# Shaping a small helical binder for a cytochrome c

The target is a cytochrome c from Planctomycetota, a member of a family of heme proteins known for electron transfer.

Target sequence: MKFRMHLLSYAALSVVLSLVSGATAAEPKPVEEDMHEFMEYVFQPTYKRLKPAMASQPKDNGVWKEIKSTSLIMAEGGNLLLIRAPEKDVSAWNEYSVAVRDLGGDLYRAAQKKDYAAATTHYKAMLTKCNSCHDKFAHGEHQLSP

Its site combines the stretch from E33 to M39, a loop from R84 to K88, nearby W93, and the region from H134 to H142. The binder is an 85-residue miniprotein whose interface draws on three helices.

Starting binder: QGNSQLAVMNEMVYGGKLEHFIEFSEQAIKEAKEAKTKEDKERLLRLYTKTFKRAYKKSPEEDKKKMLEEYEKTKKELEKLIKES

This is the structural model for those sequences.
């Protein structure tokens, strides 16, 4: 009985120490923790490039490259939002962040295929998720239109 | 891992509403009390001060005096917590 109790205590301590150690060196960390600065320097200039590029059927590969570049930044920005979750409503934050990542990725892949109809569908859906997150976490500030 | 609640809440106060800034101020004190290092408390004070300047600029004129009073009260408490570290 005492021997089994000591084994359980040792095992519990080992699990805790292993979890802490496993999370140290490779964990992504925000370079800029201020959400306003992050949005202003990562998402806002990217949206200002993407919107005009999506305004009509791309005329050449330069416009398609612009869409691919900006959509990839948006999609990977969704991953960068995951490491910026607040303490409250983390599940909703992660759901919106993943949606932006995945829809931005769908837009990116549609642009690789030069499929403007699919790209437009994914672009609009991605902006809807941006706005839903802003409704939840920013009192509806910063609304984006296609 | 994750971001601090305060760092995300700054988008909430960007519109300059006094009630949101009061909530932000309360959160800043809470996080400073929970912070384990003086450096983390100092980082919170810098974030708080930067966010106040944005919120104050957008604040309605009738709220500016109260927002400044809230800022000054909260700043003093944060500085006290830093000194005690």
């Amino acid at each position: 009985m005492k021997f089994r109790m000591h084994l359980l205590s040792y095992a519990a301590l080992s699990v805790v120490l292993s979890l802490v150690s496993g999370a140290t060196a490779a964990e992504p960390k925000p370079v800029e923790e201020d959400m306003h600065e992050f949005m202003e320097y990562v998402f806002q200039p990217t949206y200002k490039r993407l919107k005009p590029a999506m305004a009509s059927q791309p005329k050449d590969n330069g416009v398609w490259k612009e869409i691919k570049s900006t959509s990839l930044i948006m999609a990977e920005g969704g991953n960068l939002l995951l490491i910026r979750a607040p303490e409250k409503d983390v599940s909703a934050w992660n759901e919106y962040s993943v949606a932006v990542r995945d829809l931005g990725g769908d837009l990116y892949r549609a642009a690789q295929k030069k499929d403007y109809a699919a790209a437009t569908t994914h672009y609009k859906a991605m902006l809807t998720k941006c706005n839903s997150c802003h409704d939840k976490f920013a009192h509806g500030e910063h609304q984006l239109s296609p | 891992q994750g971001n601090s609640q305060l760092a995300v809440m700054n988008e909430m106060v960007y519109g300059g509403k006094l009630e949101h800034f009061i909530e932000f101020s309360e959160q800043a004190i809470k996080e400073a009390k929970e912070a384990k290092t003086k450096e983390d408390k100092e980082r919170l004070l810098r974030l708080y001060t930067k966010t106040f300047k944005r919120a104050y600029k957008k604040s309605p004129e009738e709220d500016k005096k109260k927002m400044l009073e809230e800022y000054e009260k909260t700043k003093k408490e944060l500085e006290k917590l830093i000194k005690e570290s």

All structures and binding effects described here come from computation rather than measurement. Each mutant carries swaps in the binder and is compared with the reference, the best design so far.

## Mutant 1

Q: What do Q1D, A7L, V8A and E11T do at the binder's N-terminal end?

A: The predicted effect is negative, and no reliable pose emerges. In the reference, binder V8 rests against target P86 and W93, while binder E11 hydrogen-bonds to target H36 and H142. Shorter side chains may leave gaps, but no swap can be singled out.

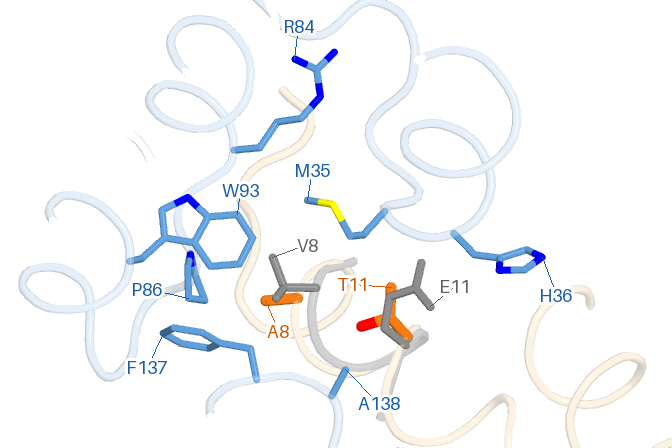
E11T and V8A overlaid on the earlier pose near target M35, H36 and W93, with old side chains gray, new ones orange and target residues blue. The close-ups each come from a single predicted structure, whose polar contacts are dashed; some don't hold up in repeat predictions, and the text doesn't count them.

## Mutant 2

Q: How do the conservative swaps N10Q and K30R fare?

A: They are predicted to be damaging, leaving the binder's placement uncertain. Binder N10 originally hydrogen-bonds to target D34, and binder K30 pairs with target E87. The replacements keep similar chemistry, so length or shape may matter.

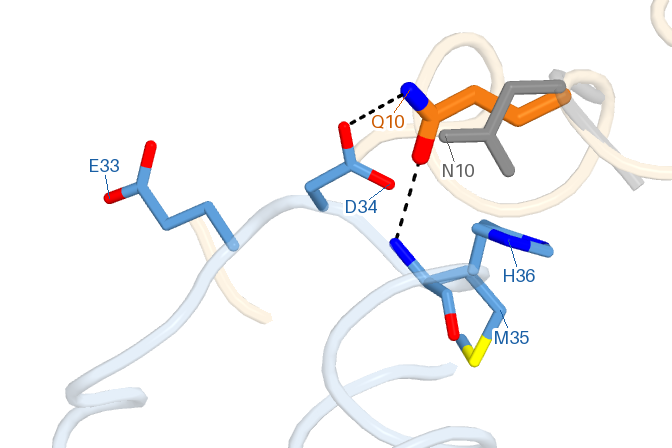
N10Q beside target E33, D34, M35 and H36.

## Mutant 3

Q: What follows from G2E, N3I, N10A and E11Q in helix 1?

A: The modelled interface deteriorates, with no dependable pose. Isoleucine and alanine cannot make the side-chain hydrogen bonds from binder N3 to the target E33 backbone and from binder N10 to target D34, which may contribute.

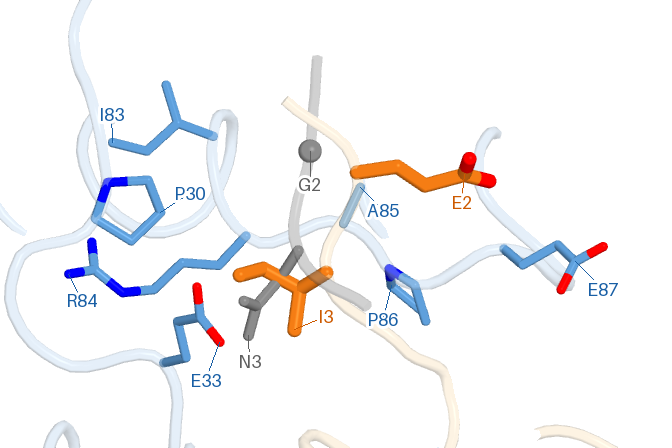
N3I and G2E near target E33 and the I83 to E87 stretch.

## Mutant 4

Q: What happens with V8I, E11Q and K50A?

A: The effect is negative in the prediction, and the docking is unresolved. Alanine removes the charge behind binder K50's salt bridge to target D34. Isoleucine might also crowd target P86 and W93, though neither explanation is isolated.

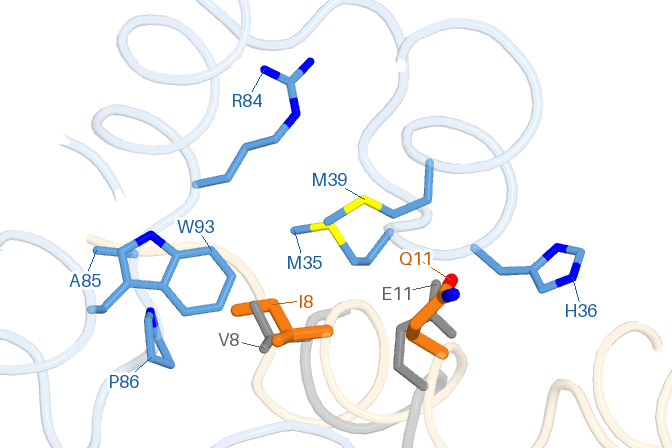
E11Q and V8I near target M35, H36, P86 and W93.

## Mutant 5

Q: How does the binder respond to Q5K, E11T, M12N and Q27R?

A: The set is predicted to be damaging and yields no trustworthy pose. It alters binder Q5, which bonds to the backbone of target E87 and K88, along with the binder residues facing target H36 and H139. The cause remains unclear.

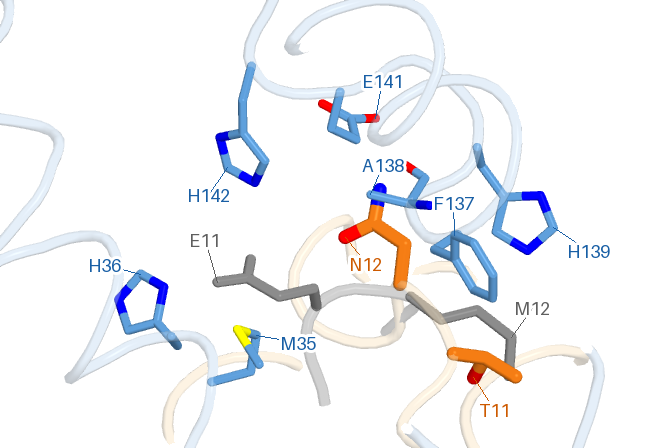
E11T and M12N overlaid on the earlier pose near target H36, H139 and H142.

## Mutant 6

Q: What do A7Y and E11M in helix 1 do together with H20Y in helix 2?

A: The modelled interface improves, and this becomes the reference. Binder Y7 adds a hydrogen bond to target E33 while keeping the backbone bond to target M35. Binder M11 nestles against target M35, M39 and A138, a nonpolar patch that plausibly suits methionine better than glutamate. Binder Y20 lies against target H139 and now hydrogen-bonds to target E141. The swaps share the credit.

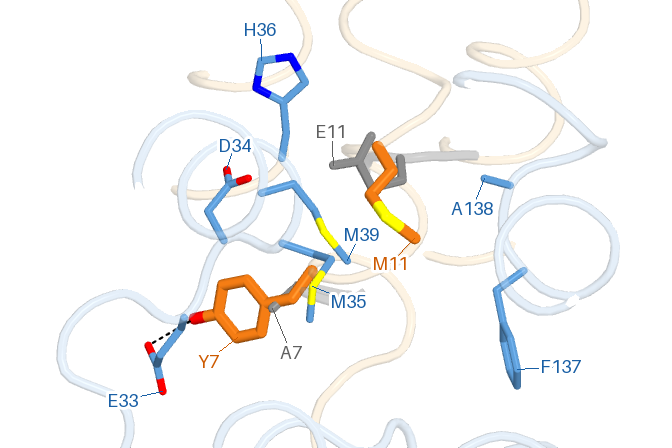
E11M and A7Y near target E33, M35, M39 and A138.

## Mutant 7

Q: What is the effect of N3M and Y7S in helix 1?

A: The predicted effect is negative. Binder S7 keeps the backbone bond to target M35 but loses tyrosine's hydrogen bond and packing with target E33. Binder M3 trades side-chain bonds to the backbone of target I83 and A85 for packing against target P30, E33 and R84.

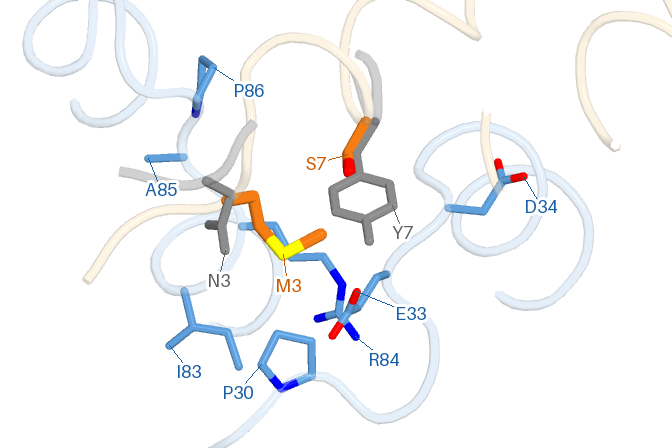
N3M and Y7S near target P30, E33 and R84.

## Mutant 8

Q: How do M12D in helix 1 and L47F in helix 3 fare?

A: The pair is predicted to be advantageous and is carried forward. Binder D12 retains contact with target A138 and H139, reaches target E141 and gains a hydrogen bond to H139, whose ring can donate one to a carboxylate. Binder F47 touches target D34, where leucine had no lasting contact. Binder M11 also reaches target F137.

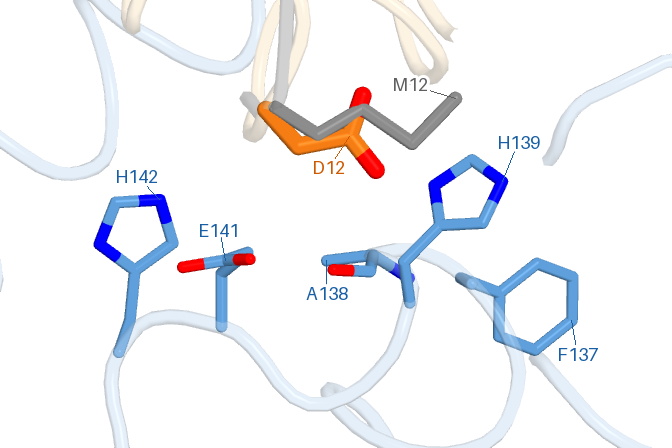
M12D beside target A138, H139 and E141.

## Mutant 9

Q: What comes of Y14S in helix 1 with E31Y and E34R in helix 2?

A: The modelled interface deteriorates. Binder Y31 gains a hydrogen bond to target E87, and binder R34 replaces a like-charge encounter with E87 by a salt bridge. However, binder S14 loses tyrosine's hold on target D34, and binder N3 loses contacts with target I83, R84 and A85. These losses may outweigh the gains.

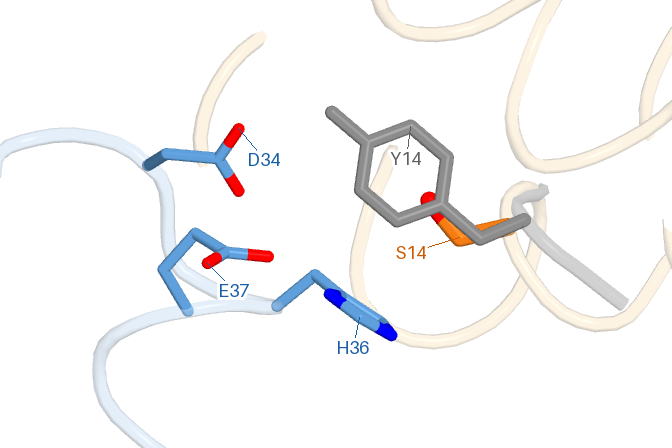
Y14S near target D34, H36 and E37.

## Mutant 10

Q: What happens when Y7S is combined with D12M?

A: The predicted effect is strongly negative. Binder S7 bonds to the backbone of target E33 and M35 but lacks the ring that leans on E33. Binder M12 cannot keep aspartate's hydrogen bond to target H139. Both changes remove contacts gained in earlier improvements.

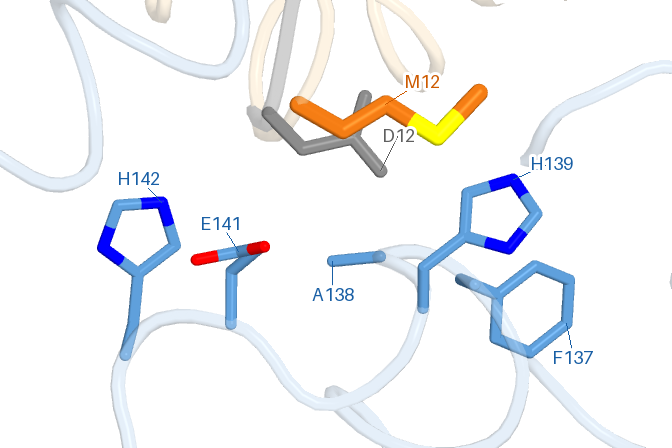
D12M beside target A138, H139 and E141.

## Mutant 11

Q: How does helix 1 take N3M, Q5L, Y7E and Y14F?

A: These swaps are predicted to be severely damaging, with no credible pose. They remove binder groups that hydrogen-bond to the target's loop backbone, E33 and D34. Binder E7 would also bring negative charge near target E33, a likely source of repulsion.

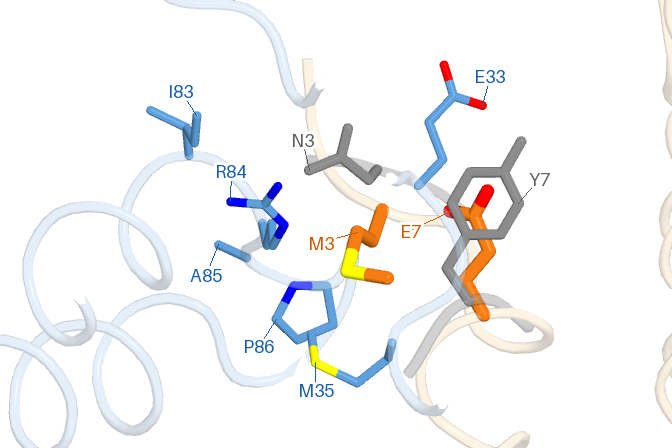
N3M and Y7E near target E33, M35 and R84.

## Mutant 12

Q: What do V13S, Y14S and E31Y do?

A: The predicted effect is negative. Binder position 13 has no stable target contact before or after, and binder Y31 only grazes target E87. As in mutant 9, binder S14 keeps target H36 but loses target D34, while binder N3 gives up loop contacts, apparently without enough compensation.

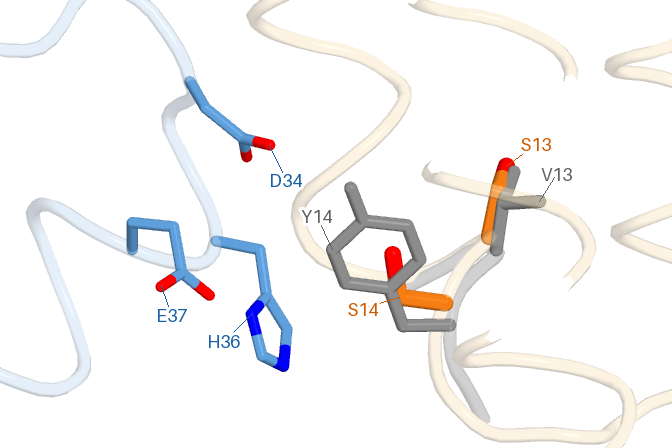
Y14S and V13S near target D34, H36 and E37.

## Mutant 13

Q: What results from N3M, Q5L and D12M?

A: The modelled interface deteriorates sharply. The nonpolar replacements still touch the target, but side-chain hydrogen bonds to target I83, A85, K88 and H139 disappear. Binder Y20 also loses its bond to target E141. D12M recurs from mutant 10, suggesting, without isolating it, that aspartate matters here.

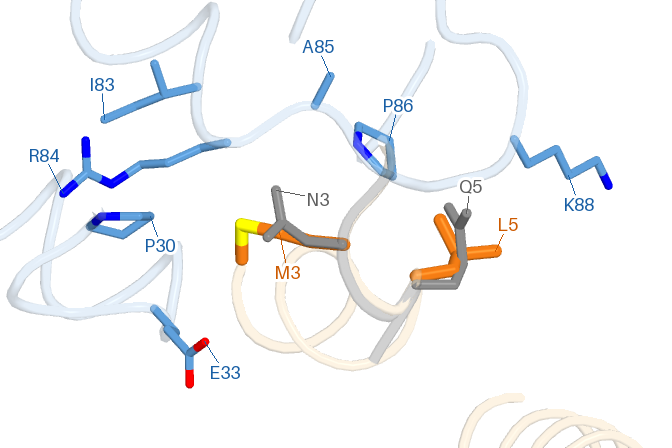
N3M and Q5L near target R84, P86 and K88.

## Mutant 14

Q: How do E23K in helix 2 and R54K in helix 3 fare?

A: They are predicted to be damaging. Binder K54 preserves the salt bridge with target E37, whereas binder K23 loses glutamate's hydrogen bond to target H139. That loss is the more visible explanation, since lysine cannot accept a bond from histidine.

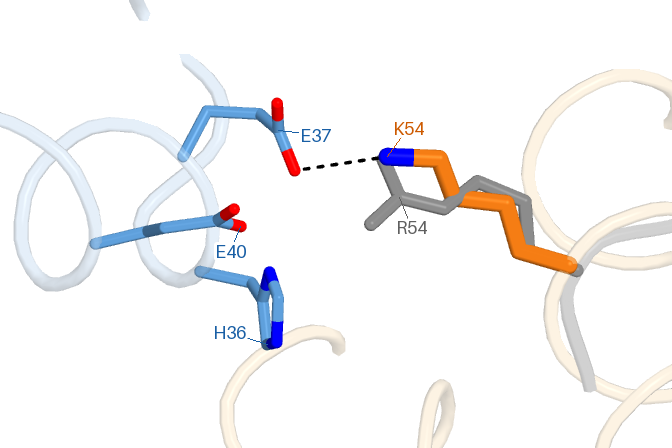
R54K near target H36, E37 and E40.

## Mutant 15

Q: What follows from N3I, Q5I, Y14E and R54T?

A: The predicted effect is heavily negative, and the binder finds no convincing position. Isoleucine side chains cannot hydrogen-bond to the target's loop backbone. Binder E14 adds negative charge near target D34, while binder T54 removes the positive partner of target E37. Any of these could contribute.

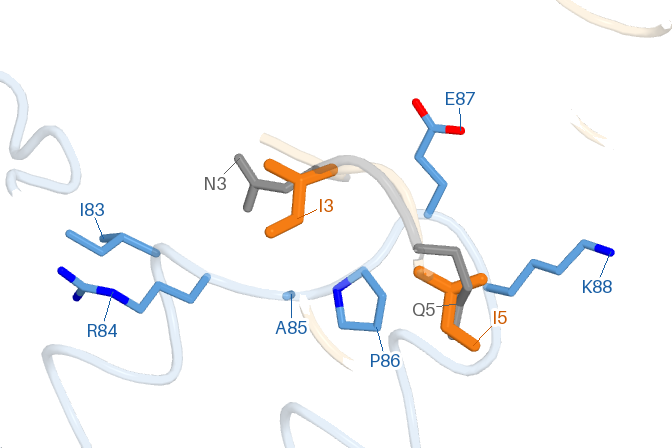
N3I and Q5I along the target's I83 to K88 stretch.

## Mutant 16

Q: What do N3M, Y14S, E31Y and E34R do together?

A: The modelled interface improves, giving a new reference. Binder R34 forms a salt bridge with target E87, binder Q5 gains a bond to the E87 backbone, and binder R54 pairs with target D34. Binder S14 retains target H36, while binder M3 and Y31 make no persistent contact.

Only N3M separates this from mutant 9, so methionine helps in this setting, although it appears in several unfavorable mutants. Its contacts do not explain why.

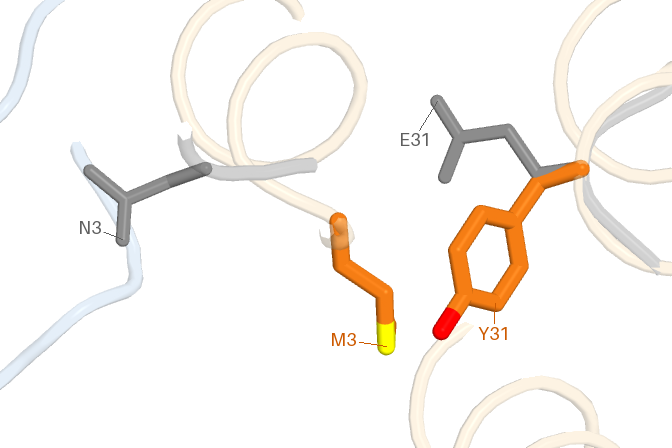
N3M and E31Y, with the old binder overlaid on the new pose and no target residue near enough to draw.

## Mutant 17

Q: What is the effect of S4F in helix 1 and Y20A in helix 2?

A: The pair is predicted to be highly damaging, with no reliable docking. Binder S4 hydrogen-bonds to the target A85 backbone, where a bulky ring may not fit. Alanine also strips away binder Y20's packing on target H139 and its bond to target E141.

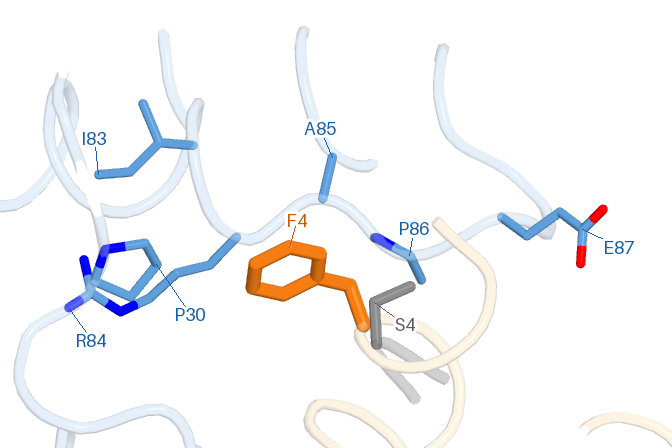
S4F near target R84, A85 and P86.

## Mutant 18

Q: How do E19K in helix 2 and L44I in helix 3 fare?

A: The predicted effect is positive, and both are kept. Neither position contacts the target consistently, before or after. Elsewhere, binder Y31 gains packing and a hydrogen bond with target E87, while binder Q5 stops packing there. A small shift of the helices could be responsible, but the contacts give no direct explanation.

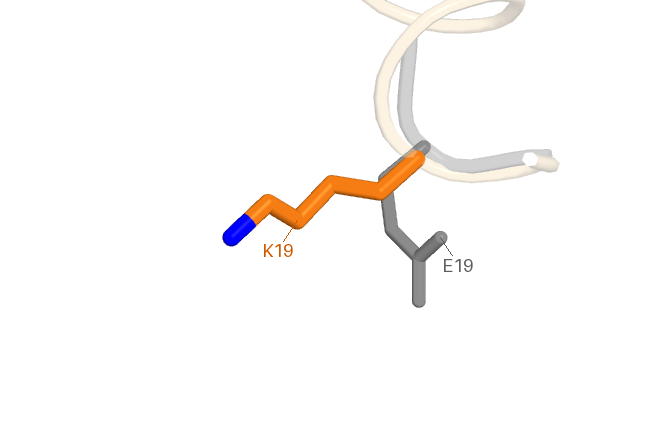
E19K, with no target residue close enough to show.

## Mutant 19

Q: What happens with M11L and Y31N?

A: The modelled interface deteriorates greatly, and the pose becomes uncertain. In the reference, binder M11 sits among target M35, M39, W93, F137 and A138. Branched leucine may fit less well than flexible methionine, but asparagine also removes the binder Y31 ring from target E87, so the cause is unresolved.

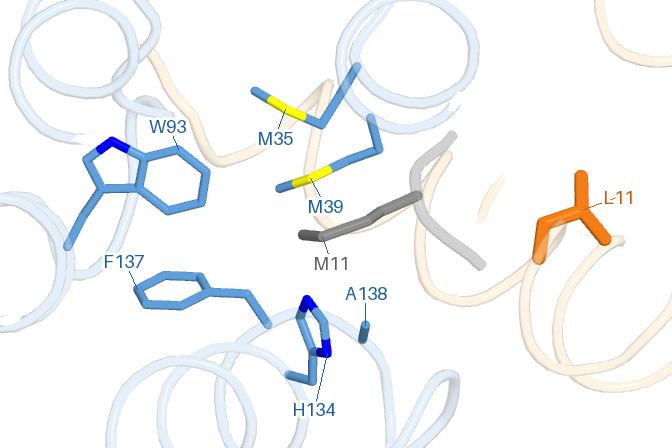
M11L overlaid on the earlier pose among target M35, M39, W93 and F137.

## The resulting design

Mutant 18 is the best overall, combining its swaps with those of mutants 6, 8 and 16. It is predicted to be far better than the start, with a confidently modelled interface.

Final binder: QGMSQLYVMNMDVSGGKLKYFIEFSEQAIKYAKRAKTKEDKERILRFYTKTFKRAYKKSPEEDKKKMLEEYEKTKKELEKLIKES

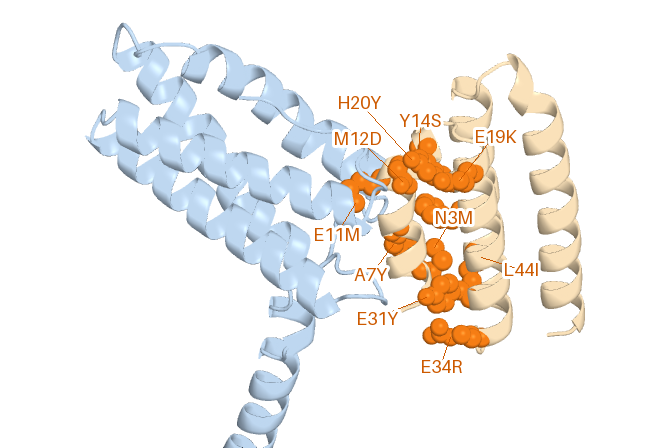
The final complex, with the target pale blue, the binder pale orange and side chains that differ from the start as orange spheres.

## What this target wants

The predictions favor a nonpolar center on helix 1, with binder M11 in the patch around target M35, M39, W93 and F137, and binder V8 against target P86 and W93. Beside it, they favor tyrosine at binder position 7, offering both a ring and a hydroxyl to target E33.

Around this center, the favored design uses polar side chains. Binder S4 and Q5 bond to the target's loop backbone, and binder N10 to target D34. Binder D12 and E23 bond to target H139, while binder Y20 packs there and bonds to target E141. Acidic target residues meet positive partners: binder R34 for E87, supported by Y31; binder K50 and R54 for D34; R54 again for E37; and binder K17 for E141.

The predictions argue against shrinking the tyrosines at binder positions 7 and 20, making positions 4, 5 or 12 nonpolar, adding acids beside target E33 or D34, and assuming leucine can replace M11. These preferences are inferred from combined swaps, and position 3 shows that a swap's value can depend on the changes that accompany it.